Student: The target is a DUF2442 domain-containing protein: MDKAHHVQQVGFSGTIMHLRVDGKDYLIDVAGESERLRNASQEQRDNFEVSPAGYGIHWPDVDEDLSIDGIIGVKHVPPLVTAGT

The starting nanobody is: EVQLVESGGGVVQPGGSLRLSCAASGFTLSDNVNYWYRQAAGIERELIASIALGDIALYVDSVKGRFTISRDNSENTMYLQMNSLRAEDTGLYYCASLVLHDDPYTSKSSKYWGQGTLVTVSS

Here is the predicted structure of the unmutated complex.
């Protein structure tokens, strides 16, 4: 059921995942989505691979996989945004 | 060749301000999630702020309202404005960037670090 995506940016601030998928920005708290990522170190969360067609993300250090469709369906964490210019 | 170079550290009194810079080469900062970390003596390096696409910034509670992360895409440079500095802010400040590398099969992350710039807050 997963769809192909264009994944442009992925990163973490603690358990908050920043990503840009198909030109749209998402902030997702992965602690509620994966206990393995919740309990991982920052280095382990930062070590990931995105599949070629953008179906999912794999974290080899904790053997976790999340689908992009699953990630973007989670409600956003409201950002505290400082405008940069 | 990827490089991050911090500058702007120094000695300031409590209540003072400093602006740190992180100049990047070999990649584009604005395409990636970028970070400031700090490390006090005898403590693990801690994340204090991040900035992502769309200039979305997140901060740890201990620096919220005092520190501001920003970047200037035309200069490929990120900044940390530090106000109302406290003795506990003393430490080595690092910038970092989490880069997705192009790969014909799988895009893979790599984290790049600067060498650090020292901030000392003392009276």
């Amino acid at each position: 059921m997963d769809k192909a995506h264009h994944v442009q940016q992925v990163g973490f601030s603690g358990t908050i995942m920043h990503l840009r998928v198909d030109g749209k920005d998402y902030l997702i708290d992965v602690a509620g989505e994966s206990e393995r990522l919740r309990n991982a170190s920052q280095e382990q969360r930062d070590n990931f691979e995105v599949s070629p067609a953008g179906y999912g993300i794999h974290w080899p250090d904790v053997d976790e996989d999340l689908s992009i469709d699953g990630i973007i369906g989670v409600k956003h964490v409201p950002p505290l945004v400082t405008a940069g210019t | 060749e990827v490089q991050l170079v911090e500058s702007g550290g120094g000695v300031v009194q409590p209540g003072g301000s400093l602006r740190l810079s992180c100049a990047a080469s070999g990649f584009t900062l604005s395409d990636n999630v970028n970070y400031w970390y700090r490390q006090a003596a005898g403590i693990e390096r801690e994340l204090i702020a991040s900035i992502a696409l769309g200039d979305i910034a997140l901060y740890v509670d201990s620096v919220k309202g005092r520190f501001t992360i920003s970047r200037d895409n035309s200069e490929n440079t990120m900044y940390l404005q530090m106000n109302s500095l406290r003795a506990e802010d003393t430490g080595l400040y690092y910038c970092a960037s989490l880069v997705l590398h192009d790969d014909p099969y799988t895009s893979k992350s790599s984290k790049y670090w600067g060498q650090g710039t020292l901030v000392t807050v003392s009276s």

How does it sit?

Tutor: All structures and binding outcomes here are computed, not measured. Numbering runs sequentially along each chain. CDR1 lies against the target strand from Gln9 to Phe12, while CDR2 covers target Ser13, His18, Arg20 and Asp25. CDR3 follows target Asp46 to Val50, pairing backbone to backbone through binder Ser107 and Ser109. This is our template until a mutant betters it.

Student: Could you check whether Y35Q/Y59K/Y105K gives the target a stronger partner?

Tutor: No, a far weaker one is predicted. In the template, Tyr35 rests against target Phe12 and hydrogen-bonds to its backbone, whereas binder Tyr59 and Tyr105 only graze the target. That makes Y35Q the natural suspect, but the swaps come together and the mutant has no reliable pose.

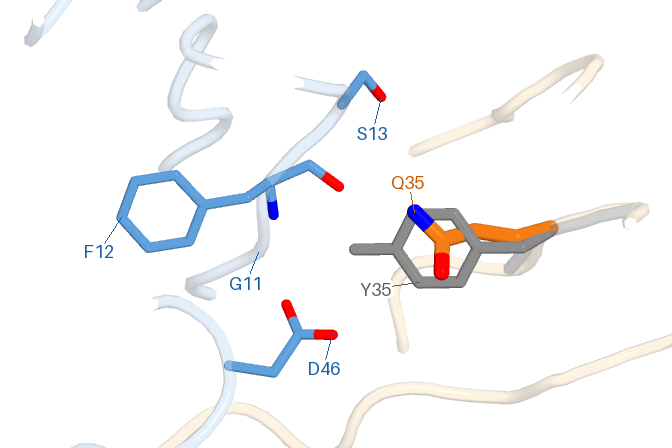
Y35Q is laid onto the template's pose, with the old side chain gray, the new one orange, and target Gly11, Phe12, Ser13 and Asp46 blue. The close-ups each come from a single predicted structure, whose polar contacts are dashed; the text goes by what most predictions agree on, which may be fewer bonds.

Student: True or false: L100I/Y105I/S109G binds less tightly than the template.

Tutor: True, as modelled. Template Leu100 touches target Val50, and binder Ser109 hydrogen-bonds to the backbones of target Asp46 and Phe48. Glycine removes the hydroxyl and may loosen the loop, although the mutant's placement is too uncertain to tell.

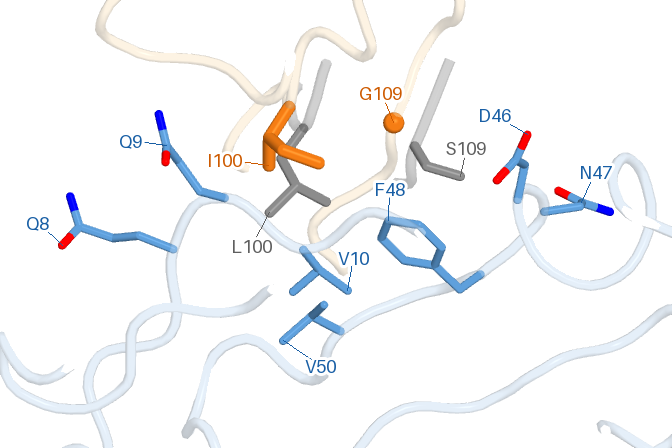
L100I and S109G are shown with target Asp46, Phe48 and Val50.

Student: Should I expect S107N/S109L to leave binding intact, or change it?

Tutor: Expect a large change for the worse. Both template serines pair with the target backbone, at Val50 and Phe48 respectively. Larger side chains might disturb that close approach, but there is no dependable pose to confirm it.

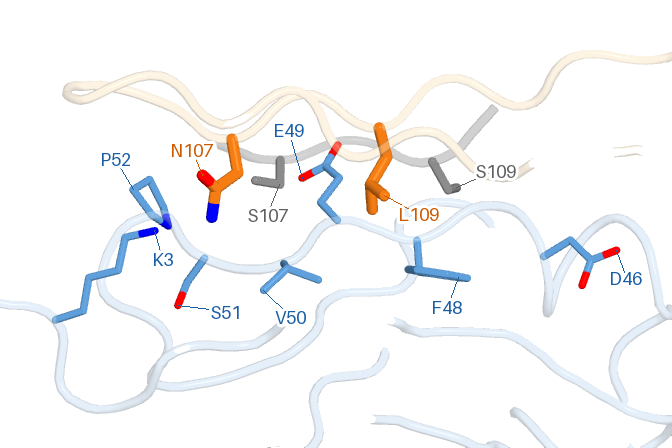
S107N and S109L appear beside target Asp46, Phe48, Glu49 and Val50.

Student: Evaluate L98Y against the template.

Tutor: It probably underperforms by a wide margin. Binder Leu98 nestles against target Asp46 and Phe48. The mutant cannot be placed confidently, but this lone swap suggests that a long, rigid phenol fits poorly there.

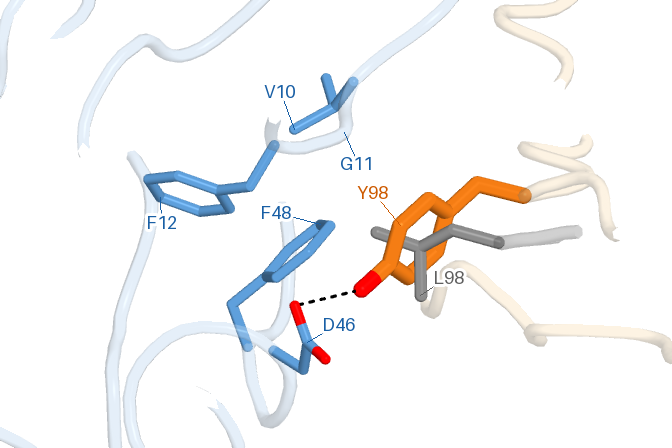
L98Y is shown among target Phe12, Asp46 and Phe48.

Student: Classify A52S/T106M/S109F as affinity-enhancing, affinity-reducing or neutral.

Tutor: Strongly affinity-reducing, by prediction. Template Ala52 meets target His18, and template Thr106 meets target Glu49. The new contacts are uncertain, though losing the binder's small, hydrogen-bonding Ser109 is again a plausible cause.

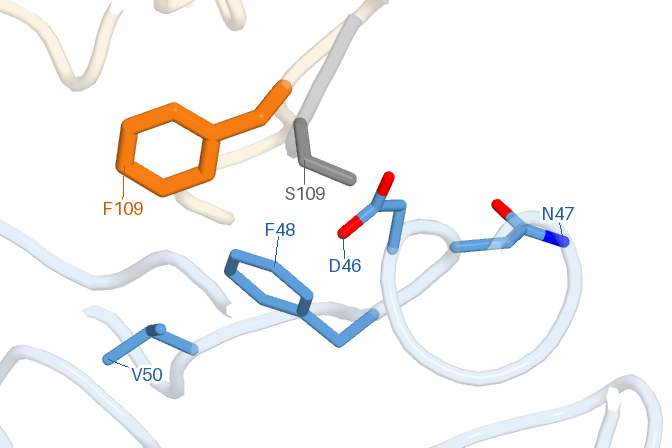
S109F appears with target Asp46, Asn47, Phe48 and Val50.

Student: Does L53S show enhanced affinity over the template?

Tutor: Yes, predicted affinity is enhanced. Binder Leu53 leans on target Gln9 and Arg20. Serine keeps the backbone hydrogen bond to Gln9 and adds hydrogen bonds to target Arg20 and Asp25, so a hydroxyl seems to suit this charged patch better than hydrocarbon. This mutant becomes the template.

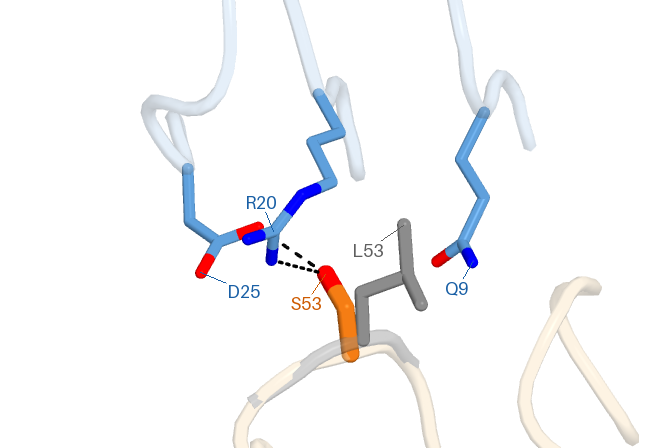
L53S is shown with target Gln9, Arg20 and Asp25.

Student: Could you check whether A52F/L58I/T106I makes a stronger partner?

Tutor: Yes, a stronger one in the predictions. Binder Phe52 keeps alanine's contact with target His18 and also reaches Gly11. Binder Ile58 retains target Ser13 and Ile16 but leaves His18 and Leu80, while binder Ile106 still meets target Glu49. Binder Val33 and Ser50 also lose His18. The new ring may compensate by covering the strand where glycine leaves room, but its share is not isolated. All three swaps carry forward.

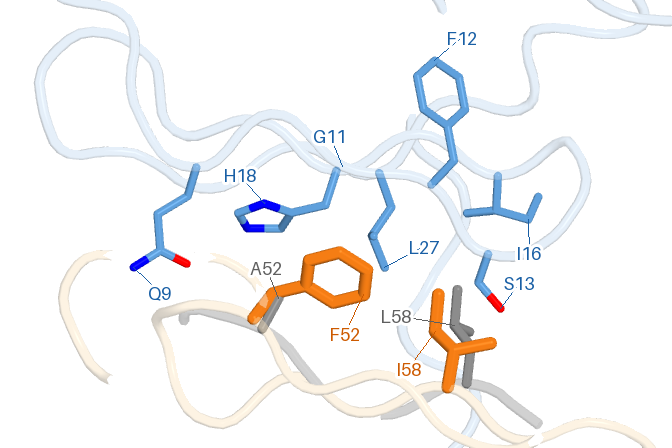
A52F and L58I appear with target Gly11, Ser13, Ile16 and His18.

Student: True or false: S30F/Y59F binds less tightly than the template.

Tutor: False; computed binding is roughly equal. Binder residue 30 bonds to target Gln9 through its backbone, which phenylalanine does too. Binder residue 59 goes from brushing target Thr82 to resting on Val81, with no evident benefit. The template stays.

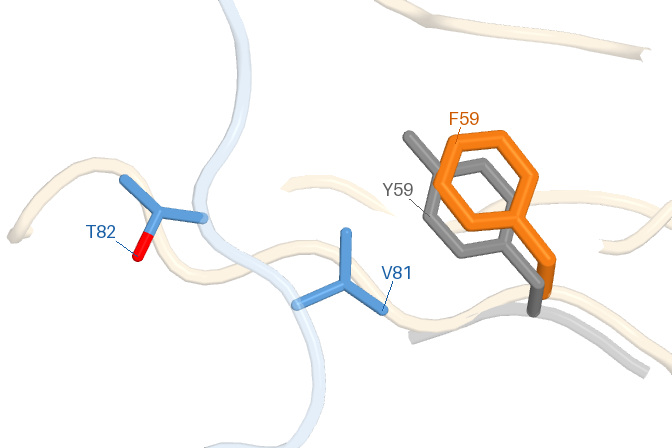
Y59F is shown beside target Val81 and Thr82.

Student: Should I expect D55T to preserve binding, or change it?

Tutor: Expect it to stay intact. Binder Asp55 scarcely reaches target Ala83, and threonine settles against it. Extra contact near the target's chain end apparently adds little, and the swap is not kept.

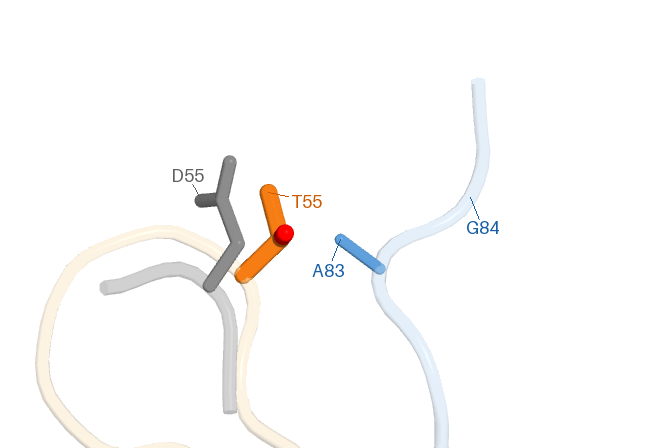
D55T appears near target Ala83 and Gly84.

Student: How does S53Y/I56Y compare with the template?

Tutor: It probably underperforms. Binder Tyr53 still hydrogen-bonds to target Arg20 but loses serine's bonds to Gln9 and Asp25. Binder Tyr56 keeps target Leu27 and also loses Asp25. The rings may be too bulky for CDR2 to sit closely.

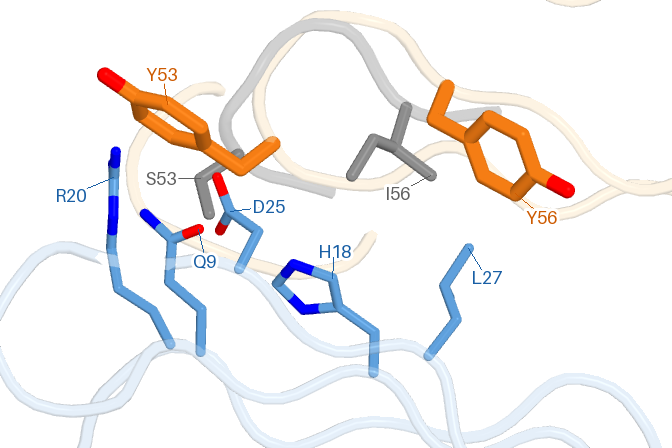
S53Y and I56Y are shown with target Gln9, Arg20, Asp25 and Leu27.

Student: Is S109Q affinity-enhancing, affinity-reducing or neutral?

Tutor: Affinity-reducing, as computed. Glutamine keeps the hydrogen bond to target Asp46 and adds one to Asn47, but serine's bonds to the Phe48 backbone disappear. Binder Tyr35 also stops packing against target Phe12. This single swap suggests that close backbone pairing matters more than new polar contacts.

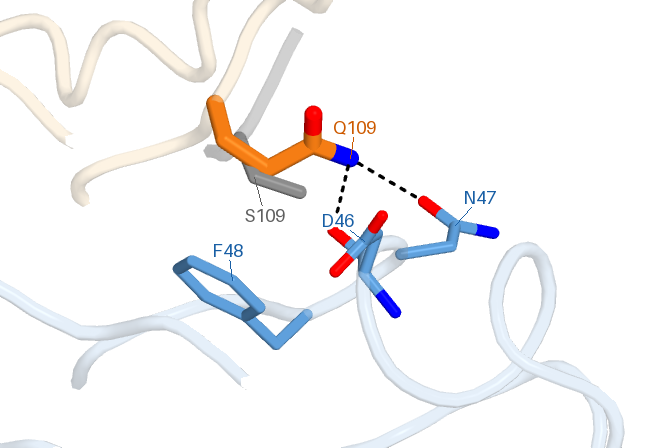
S109Q appears beside target Asp46, Asn47 and Phe48.

Student: Does V33S/Y105P enhance affinity?

Tutor: Yes, modelled affinity rises. Binder Val33 lies against target Gln9 and Gly11, whereas serine hydrogen-bonds to the Val10 backbone. Binder Pro105, like the tyrosine, only skims target Pro52. Elsewhere, binder Phe52 gains target Ser13, and binder Lys108 bonds to target Asn47. The hydroxyl, a stiffer CDR3 or both could be responsible. Both swaps join the template.

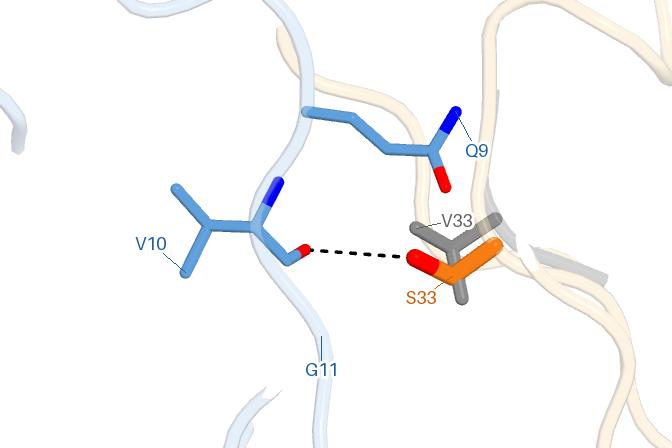
V33S is shown with target Gln9, Val10 and Gly11.

Student: Would you check whether N32L/S33I/S107V gives a stronger partner?

Tutor: No, it is predicted to be much weaker. Binder Ile33 trades the hydrogen bond to target Val10 for packing along Gln9 to Gly11. Binder residue 32 remains marginal, and Val107 preserves the pairing with target Val50. The lost hydroxyl may be the problem, though binder Phe52 and Ser53 shed contacts too.

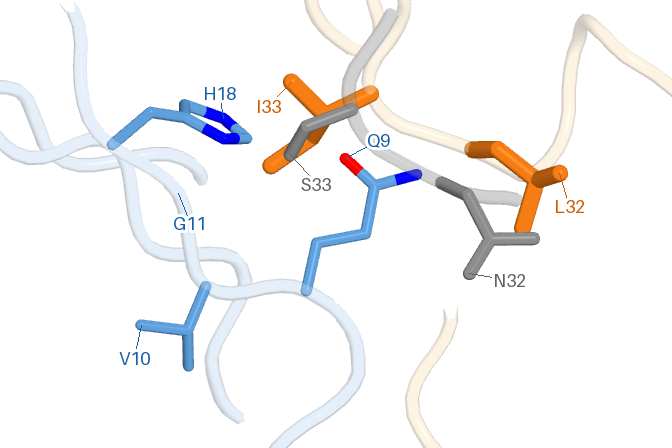
N32L and S33I appear with target Gln9, Val10, Gly11 and His18.

Student: True or false: S33I/S53D/L100F binds less tightly.

Tutor: True, far less tightly in the predictions. Binder Ile33 again forfeits the bond to target Val10. Binder Asp53 forms a salt bridge with target Arg20 but loses serine's hydrogen bonds to Gln9, His18 and Asp25. Binder Phe100 touches target Phe48 as well as Val50. These gains apparently cannot replace the polar network.

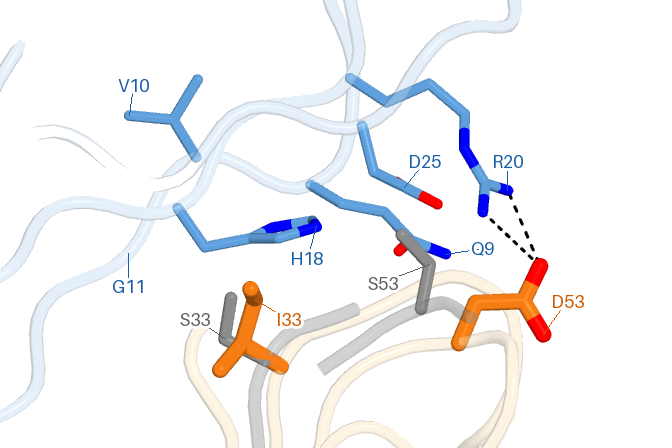
S33I and S53D are shown with target Val10, His18, Arg20 and Asp25.

Student: Should S30D/L98F/K111R leave binding intact, or change it?

Tutor: It is expected to worsen greatly. The swapped residues' contacts do not explain why: binder Asp30 gains a backbone bond to target Gln9, binder Phe98 retains leucine's partners, and Arg111 keeps the salt bridge to target Asp46. However, binder Lys108 loses target Asn47 and Glu49, so CDR3 may have shifted.

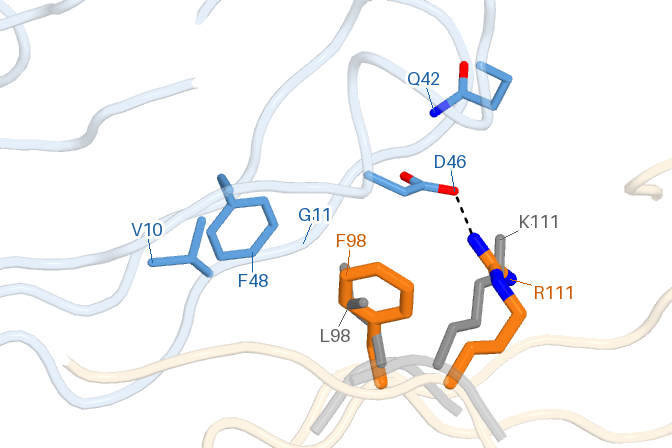
L98F and K111R appear with target Gln42, Asp46 and Phe48.

Student: Evaluate how I56L/S109H affects the binder.

Tutor: It probably falls far below the template. Binder His109 still touches target Phe48 but lacks all of serine's hydrogen bonds. Binder Leu56 loses target Leu27, and binder Leu100 loses target Val50. This fits a need for serine at 109, although either swap could contribute.

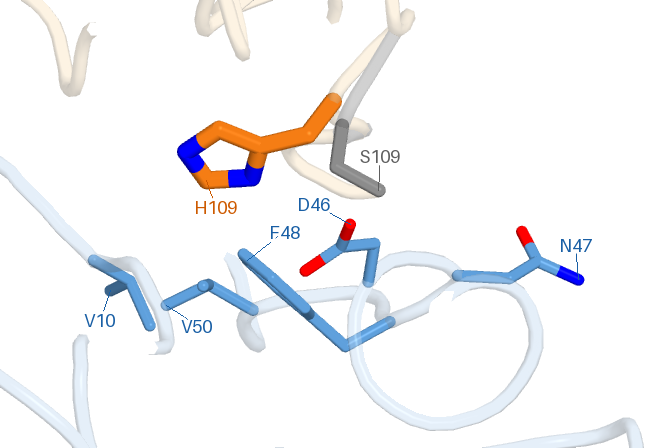
S109H is shown beside target Asp46, Asn47, Phe48 and Val50.

Student: How would you classify the effect of S53N/I58T/L98H on affinity?

Tutor: As a large predicted reduction. Binder Asn53 merely rests on target Arg20, without serine's hydrogen bonds. Binder Thr58 bonds to target Ser13 but gives up packing there and on Ile16, while binder His98 adds a bond to the backbone of target Asp46. The new bonds seem insufficient to offset the losses.

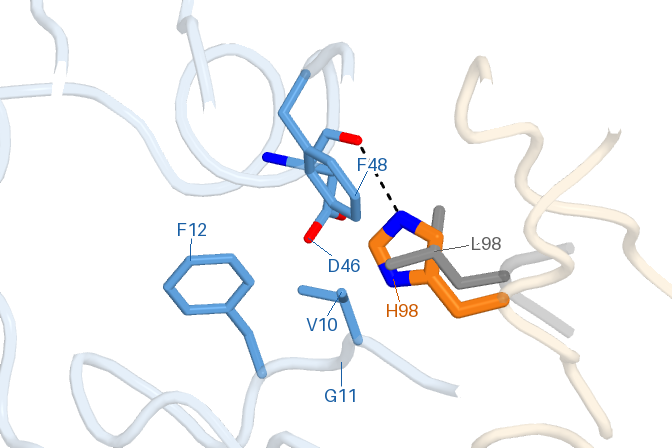
L98H appears among target Phe12, Asp46 and Phe48.

Student: Which design is best overall?

Tutor: The one carrying V33S/A52F/L53S/L58I/Y105P/T106I, which has a confidently modelled interface and is predicted to bind far better than the start: EVQLVESGGGVVQPGGSLRLSCAASGFTLSDNSNYWYRQAAGIERELIASIFSGDIAIYVDSVKGRFTISRDNSENTMYLQMNSLRAEDTGLYYCASLVLHDDPPISKSSKYWGQGTLVTVSS

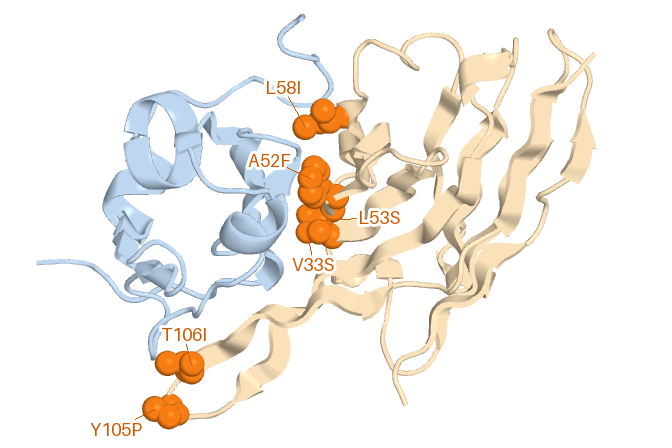
The final complex is shown with the target pale blue, the binder pale orange, and side chains that differ from the start as orange spheres.

Student: What does this target want from a binder?

Tutor: The predictions favor small hydroxyl side chains at close polar contacts: binder Ser33 at the backbone of target Val10, binder Ser53 among target His18, Arg20 and Asp25, and binder Ser109 at the backbones of target Asp46 and Phe48. Single swaps support Ser53 and Ser109, while the case for Ser33 rests on combinations.

Around these, the favored binder has aromatic Tyr35 and Phe52 on the target strand from Gly11 to Ser13, aliphatic Ile56 and Ile58 on target Leu27 and Ile16, and Leu98 against target Phe48.

The predictions disfavor rings at binder position 98, every tested replacement of Ser109, and mutants that trade the serines' hydrogen bonds for bulk or charge. Added packing against the target's tail brings no predicted gain.